Interviewer: A valine sits in a loop of our target, just past the end of a helix, with a lysine close by on either side. The target is an ACB domain-containing protein from a viral metagenome.

Its sequence is MSTDINVIFNQAANDASKLVGKVNDDALLQVYGLYKQATVGDNNTEKPSFFNFKASKKWEAWDSLKGMSKLLAQGQYIKVIKDLIAKNNL

The starting minibinder, 69 residues long, is QRRRRRRREAERVLRRLVRERGFTPRQARIAMRIFRRKARERGLGSASPDVLLKLMYQILNYIEFVLLD

Predicted complex (target, then binder):
Amino acid sequence: MSTDINVIFNQAANDASKLVGKVNDDALLQVYGLYKQATVGDNNTEKPSFFNFKASKKWEAWDSLKGMSKLLAQGQYIKVIKDLIAKNNL
Amino acid sequence: QRRRRRRREAERVLRRLVRERGFTPRQARIAMRIFRRKARERGLGSASPDVLLKLMYQILNYIEFVLLD
Repeated sequence: MSTDINVIFNQAANDASKLVGKVNDDALLQVYGLYKQATVGDNNTEKPSFFNFKASKKWEAWDSLKGMSKLLAQGQYIKVIKDLIAKNNL
Repeated sequence: QRRRRRRREAERVLRRLVRERGFTPRQARIAMRIFRRKARERGLGSASPDVLLKLMYQILNYIEFVLLD
């Protein structure tokens, strides 16, 4: 059933909190972009002000995935989370 | 006990930081859940204020980068 990948995705999102304090900002941005692409789809929002550096980086991370299907983004999100957890012995 | 009082003081500080950042109630609940779990797993009952603040800022950074408002 299609709910099986949603369950795995939600579990990965819950496990992502294990990364707190363990990965750099670039990894967090990758995780964020994939999450937004998986849950919302393509970025259709206005780019934030340059003065809001963190918001701009988040926006760019999501925008770079435009065109990726929600299903593919879910799969890649799950893989990236599992890889980061394994790499950091979490 | 002293560990319980220290933990509750730290939770108050985290709640204040979360409010100052304008996080949603859902984001605030997630931040508190992560803090309690990390404190329990790492035995932070006797941790210095600096260690607790560092954890709090790591949680805030995670919320800002990973969770939706």

What do the comparisons rest on?

Designer: Structures and outcomes alike come from computation, with nothing measured by experiment. Each variant is made from the best design so far and compared with it.

Interviewer: What happens with Leu67→Gly, in the binder's third helix?

Designer: The starting design has no reliable placement on the target, so Leu67 has no known partners. Predicted binding is essentially unchanged. The placement remains uncertain, and the substitution is not kept.

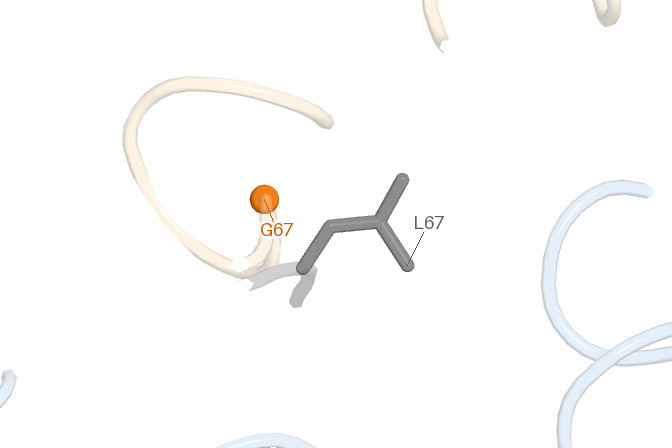
Leu67→Gly, with the old side chain gray and the new residue orange; target residues, blue in close-ups, are too distant to appear here. These views use one predicted model apiece and draw its polar contacts as dashes; the text counts only contacts that most of the models share.

Interviewer: And Gln58→His, on the same helix?

Designer: Gln58 has no trustworthy contacts either. This variant comes out behind in the prediction, and without a settled pose I cannot say why.

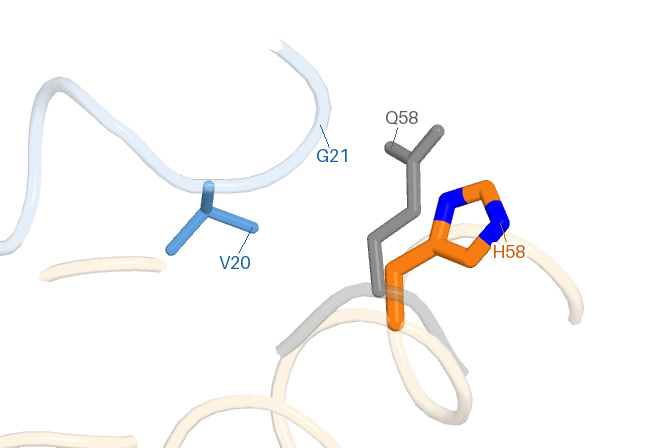
Gln58→His beside target Val20 and Gly21.

Interviewer: What about Phe65→Glu?

Designer: Phe65 is also on the third helix, its partners equally uncertain. Predicted affinity is lower. The binder still finds no convincing position, so contacts offer no explanation, and the starting design stays.

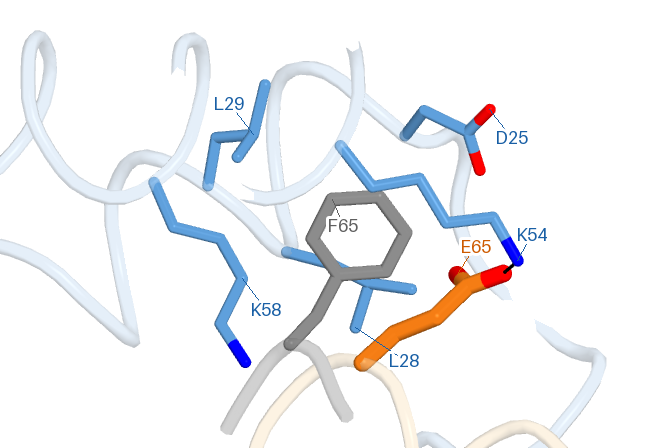
Phe65→Glu with target Asp25, Leu28, Leu29, Lys54 and Lys58.

Interviewer: How does Phe65→Ile fare?

Designer: It replaces the same unplaced phenylalanine, and the modelled interaction gets much stronger. The binder now has a well-defined pose. Ile65 nestles against the target's Asp25, Leu28, Leu29 and Lys54, while its backbone hydrogen-bonds to target Lys58. This leucine patch probably suits a compact, branched hydrocarbon better than a broad ring or a charged glutamate. The variant becomes the best design so far.

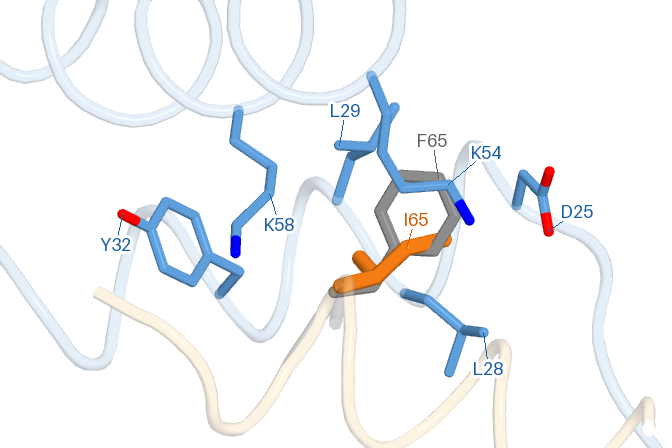
Phe65→Ile with target Asp25, Leu28, Leu29, Tyr32, Lys54 and Lys58.

Interviewer: One helical turn away, what does Tyr62→Pro do?

Designer: Tyr62 lies against target Ala16, Ser17, Val20 and Leu28, and hydrogen-bonds to the Ser17 backbone. With proline, predicted binding is sharply reduced. The pose becomes uncertain again, likely because the ring's packing is gone. Proline may also distort the helix, since it lacks a backbone amide hydrogen. Tyrosine stays.

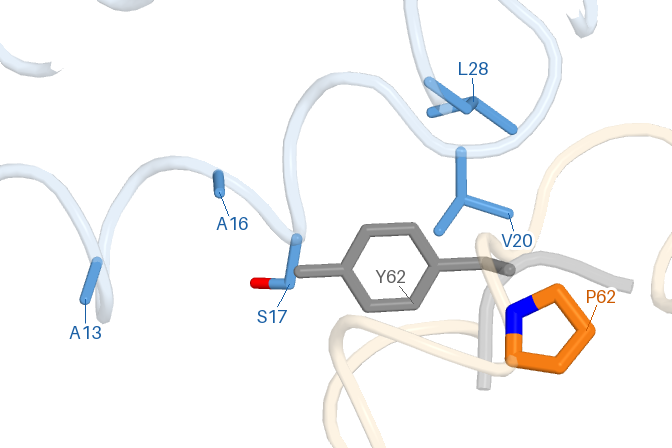
Tyr62→Pro laid onto the earlier design's pose, with target Ala13, Ala16, Ser17, Val20 and Leu28.

Interviewer: In the second helix, what about Lys38→Val?

Designer: Lys38 hydrogen-bonds to the backbone of target Lys18 and Val20, and rests against Val20. The modelled interface improves with the substitution, which is carried forward. Val38 itself only grazes target Ser17, but its neighbors adjust. Binder Arg37 gives up its packing and backbone hydrogen bond with Ser17, gaining a hydrogen bond to the target's Asn14 backbone and a salt bridge with Asp15, though it also nears the positive Lys18. Binder Ile34 loses its packing against Val20. The benefit may come from that rearrangement, or from removing a positive charge near the target's lysines.

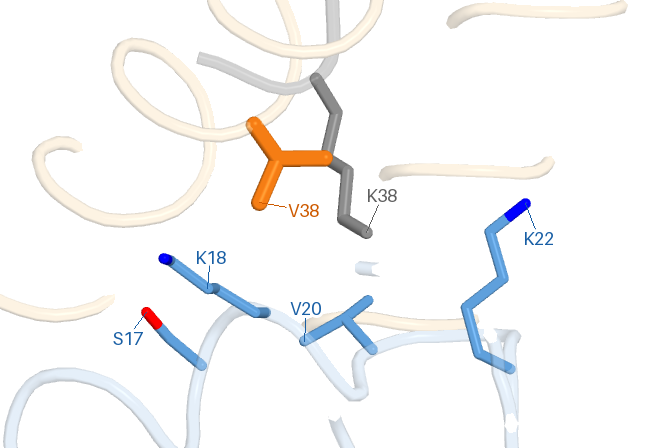
Lys38→Val with target Ser17, Lys18, Val20 and Lys22.

Interviewer: How does Tyr62→Gly compare?

Designer: The tyrosine still covers target Ala16, Ser17, Val20 and Leu28, with its hydrogen bond intact. This variant comes out far behind in the prediction and is dropped. Glycine only brushes Val20 and Leu28, and the binder shifts. Its Ile34 moves from target Ser17 to Val20, its Glu41 pairs with target Lys22, and its Asn61 meets target Lys54, while its Arg37 lets go of target Asn14 and Asp15. Together with proline, this suggests that the patch needs a large side chain over it.

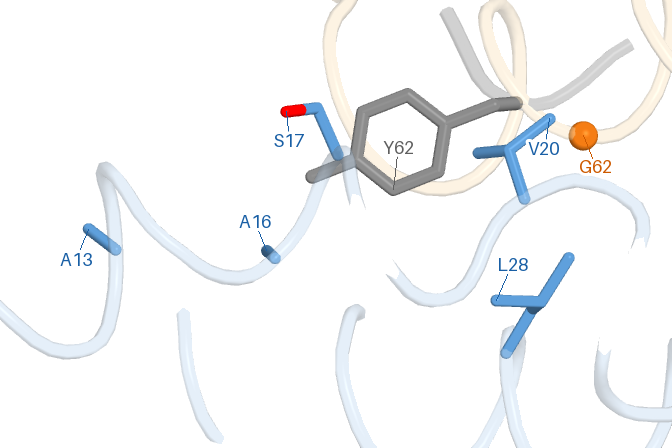
Tyr62→Gly with target Ala13, Ala16, Ser17, Val20 and Leu28.

Interviewer: What comes of the pair Arg37→Lys/Tyr62→Phe?

Designer: Arg37 hydrogen-bonds to target Ser17 and the Asn14 backbone, forms a salt bridge with Asp15, and lies against the like-charged Lys18. Tyr62 sits as before. Predicted affinity is higher for the pair, making this the best design so far.

Lys37 keeps the hydrogen bonds but leaves both Asp15 and Lys18, and binder Glu41 gains a salt bridge with Lys18. Phe62 keeps the ring's packing without the bond to Ser17, so the hydroxyl looks dispensable. A better charge arrangement around Lys18 may help, but neither substitution can be credited alone.

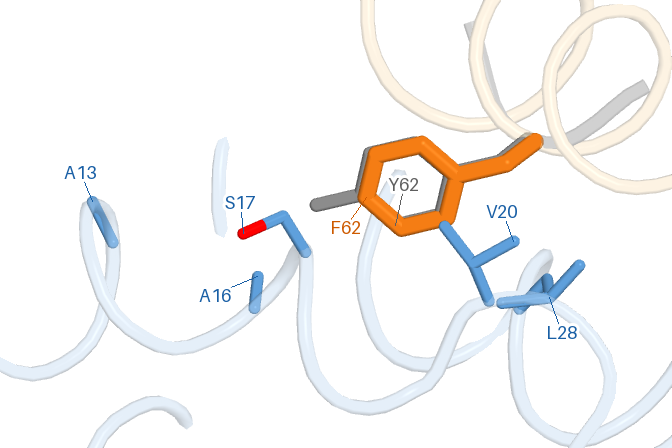
Tyr62→Phe with target Ala13, Ala16, Ser17, Val20 and Leu28.

Interviewer: And Arg19→Ala/Lys54→Arg in the binder?

Designer: They sit on its first and third helices, and neither has a lasting contact with the target. The modelled interaction stays about as strong. The replacements make no lasting contact either, which probably explains it, and they are not kept.

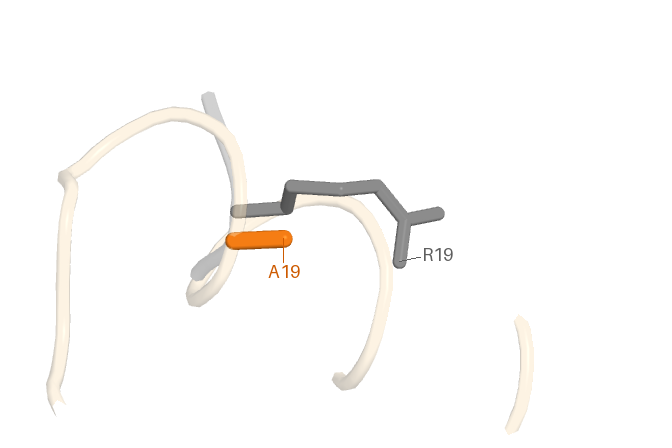
Arg19→Ala, with no target residue near enough to draw.

Interviewer: What does Ile59→Thr do?

Designer: Ile59, on the third helix, leans on target Val20. The variant comes out roughly level in the prediction. Threonine only skims Val20, but binder Val38 now closes against it, perhaps compensating. Isoleucine remains.

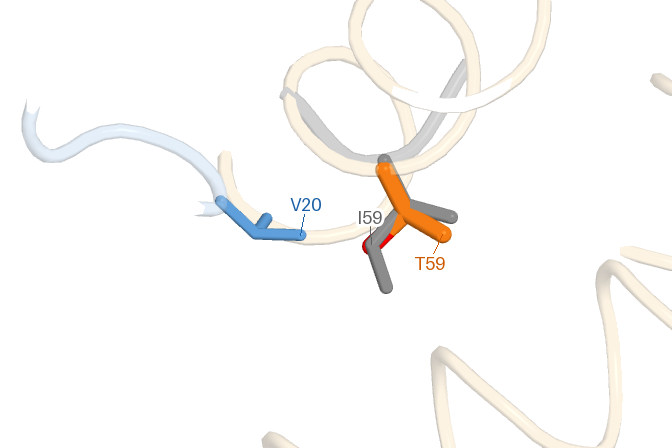
Ile59→Thr beside target Val20.

Interviewer: Next door, how about Gln58→Ser?

Designer: In the current pose, Gln58 rests on target Gly21. Predicted affinity hardly moves. Serine touches target Val20 instead, apparently an even trade of one loop contact for another, and glutamine stays.

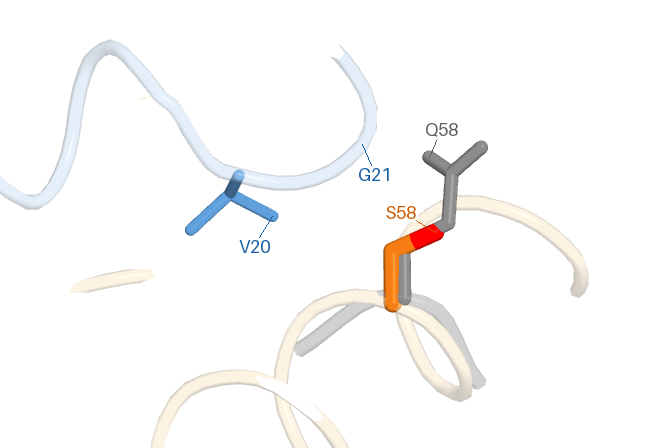
Gln58→Ser beside target Val20 and Gly21.

Interviewer: What about Gln27→Glu/Ile34→Val, both in the second helix?

Designer: Gln27 has no persistent partner, and Ile34 only brushes target Ser17 and Val20. Predicted binding is about the same, so neither substitution is adopted. Glu27 finds no partner, and Val34 keeps those light contacts. The salt bridge between binder Glu41 and target Lys18 disappears, which suggests it is not essential.

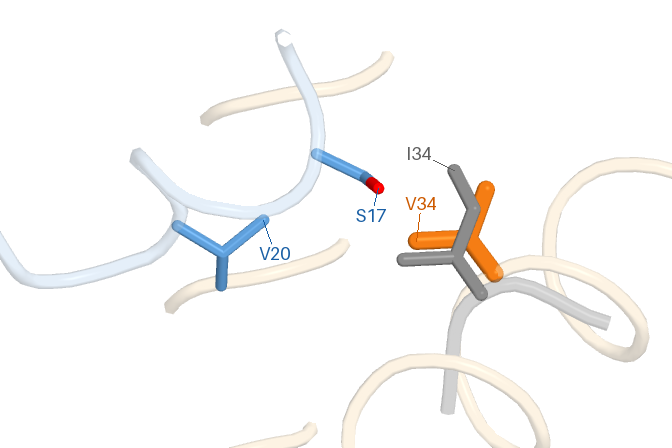
Ile34→Val from the paired variant, with target Ser17 and Val20.

Interviewer: And Ile34→Val by itself?

Designer: Starting from the same glancing contacts with target Ser17 and Val20, the modelled interface holds steady. Valine grazes only Ser17. The position seems too peripheral for one carbon to matter, and Ile34 is retained.

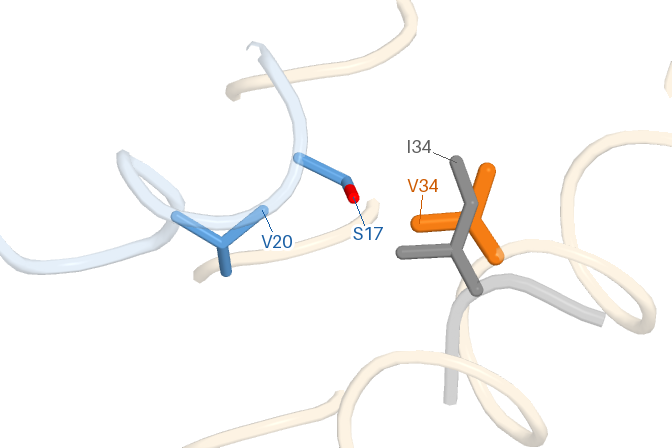
Ile34→Val alone, with target Ser17 and Val20.

Interviewer: How does Ile59→Phe turn out?

Designer: This replaces the isoleucine resting on target Val20, and the modelled interaction gets weaker. Phenylalanine still meets Val20, so the contacts do not explain the loss. Since the smaller threonine is tolerated, the ring may be too bulky here. It is not kept.

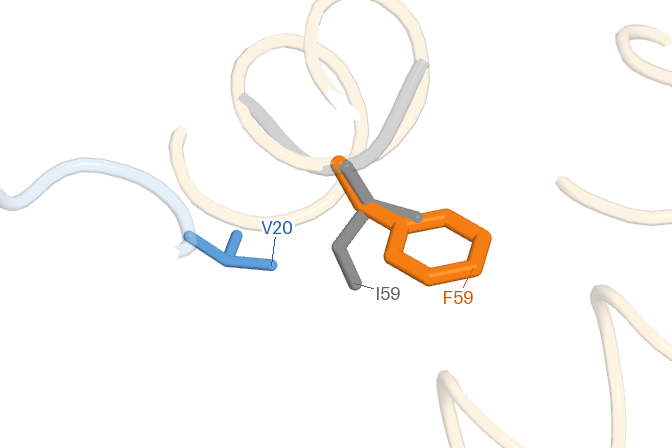
Ile59→Phe beside target Val20.

Interviewer: What happens with Arg3→Pro/Ile63→Val?

Designer: Arg3, early in the first helix, and Ile63, in the third, do not consistently reach the target. Predicted binding is effectively unchanged, and the pair is set aside. The new residues do not engage it either, and proline is probably tolerated because it lies so near the start of a helix.

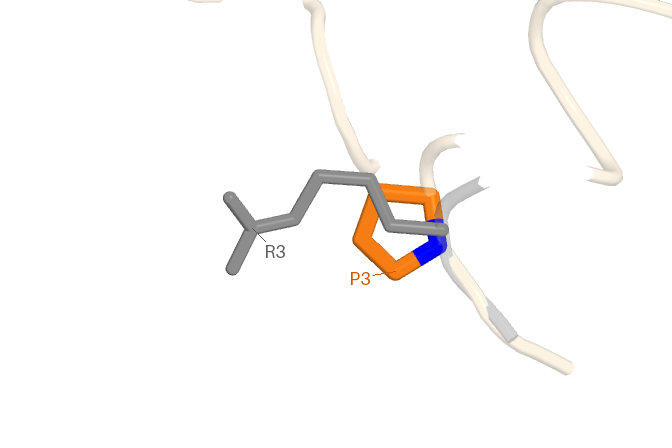
Arg3→Pro, with no target residue within drawing distance.

Interviewer: And Leu53→Val?

Designer: Leu53 is on the third helix, without a stable target contact. Predicted affinity is much the same, presumably because valine makes none either. Leucine stays.

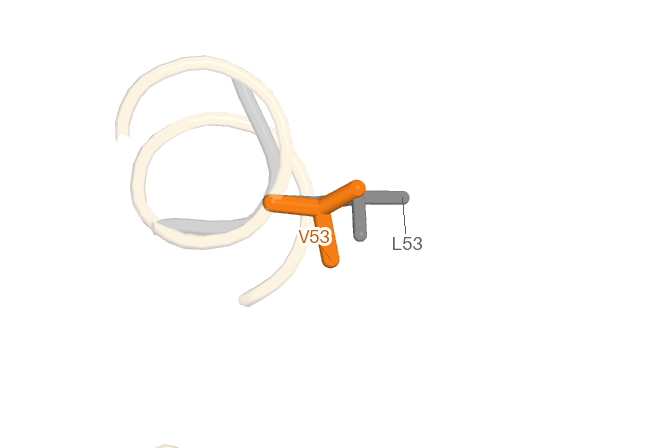
Leu53→Val, with no target residue close enough to show.

Interviewer: Which design is best overall?

Designer: The one carrying Arg37→Lys/Lys38→Val/Tyr62→Phe/Phe65→Ile. It comes out far ahead of the start in the prediction, with a confidently modelled interface.

Its sequence is QRRRRRRREAERVLRRLVRERGFTPRQARIAMRIFRKVARERGLGSASPDVLLKLMYQILNFIEIVLLD

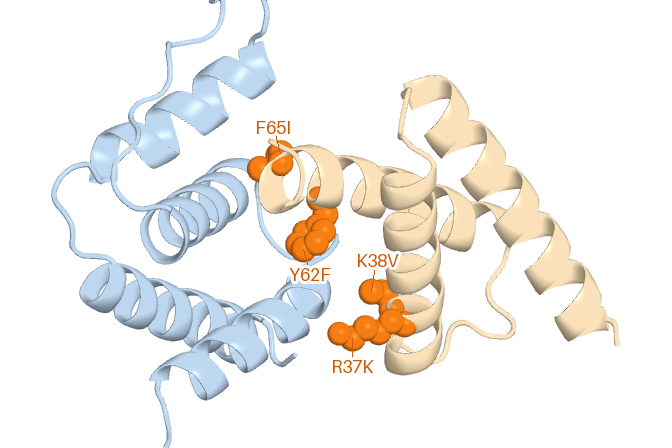
The whole final complex, with the target pale blue, the binder pale orange and the side chains that differ from the start as orange spheres.

Interviewer: So what does this target want from a binder?

Designer: The predictions favor a hydrophobic face on the binder's third helix. That means a compact, branched side chain at position 65, against target Leu28 and Leu29, and an aromatic ring at 62, over target Ala16, Ser17, Val20 and Leu28. A modestly sized residue suits position 59, beside Val20. On the second helix, they favor valine over lysine at 38, and lysine at 37 at least when paired with Phe62.

Polar contacts border this core in the model. The binder's Arg42 hydrogen-bonds to the target backbone at Lys18 and Val20, and its Asn61 to target Asp25. Its Glu41, Glu64 and Asp69 pair with target Lys18, Lys54 and Lys36, respectively, though no substitution tests these border positions directly.

The predictions argue against proline or glycine at 62, glutamate or phenylalanine at 65, and phenylalanine at 59. Histidine at 58 is also disfavored, though only seen in a design without a settled pose. Substitutions away from the contact face bring no clear predicted gain.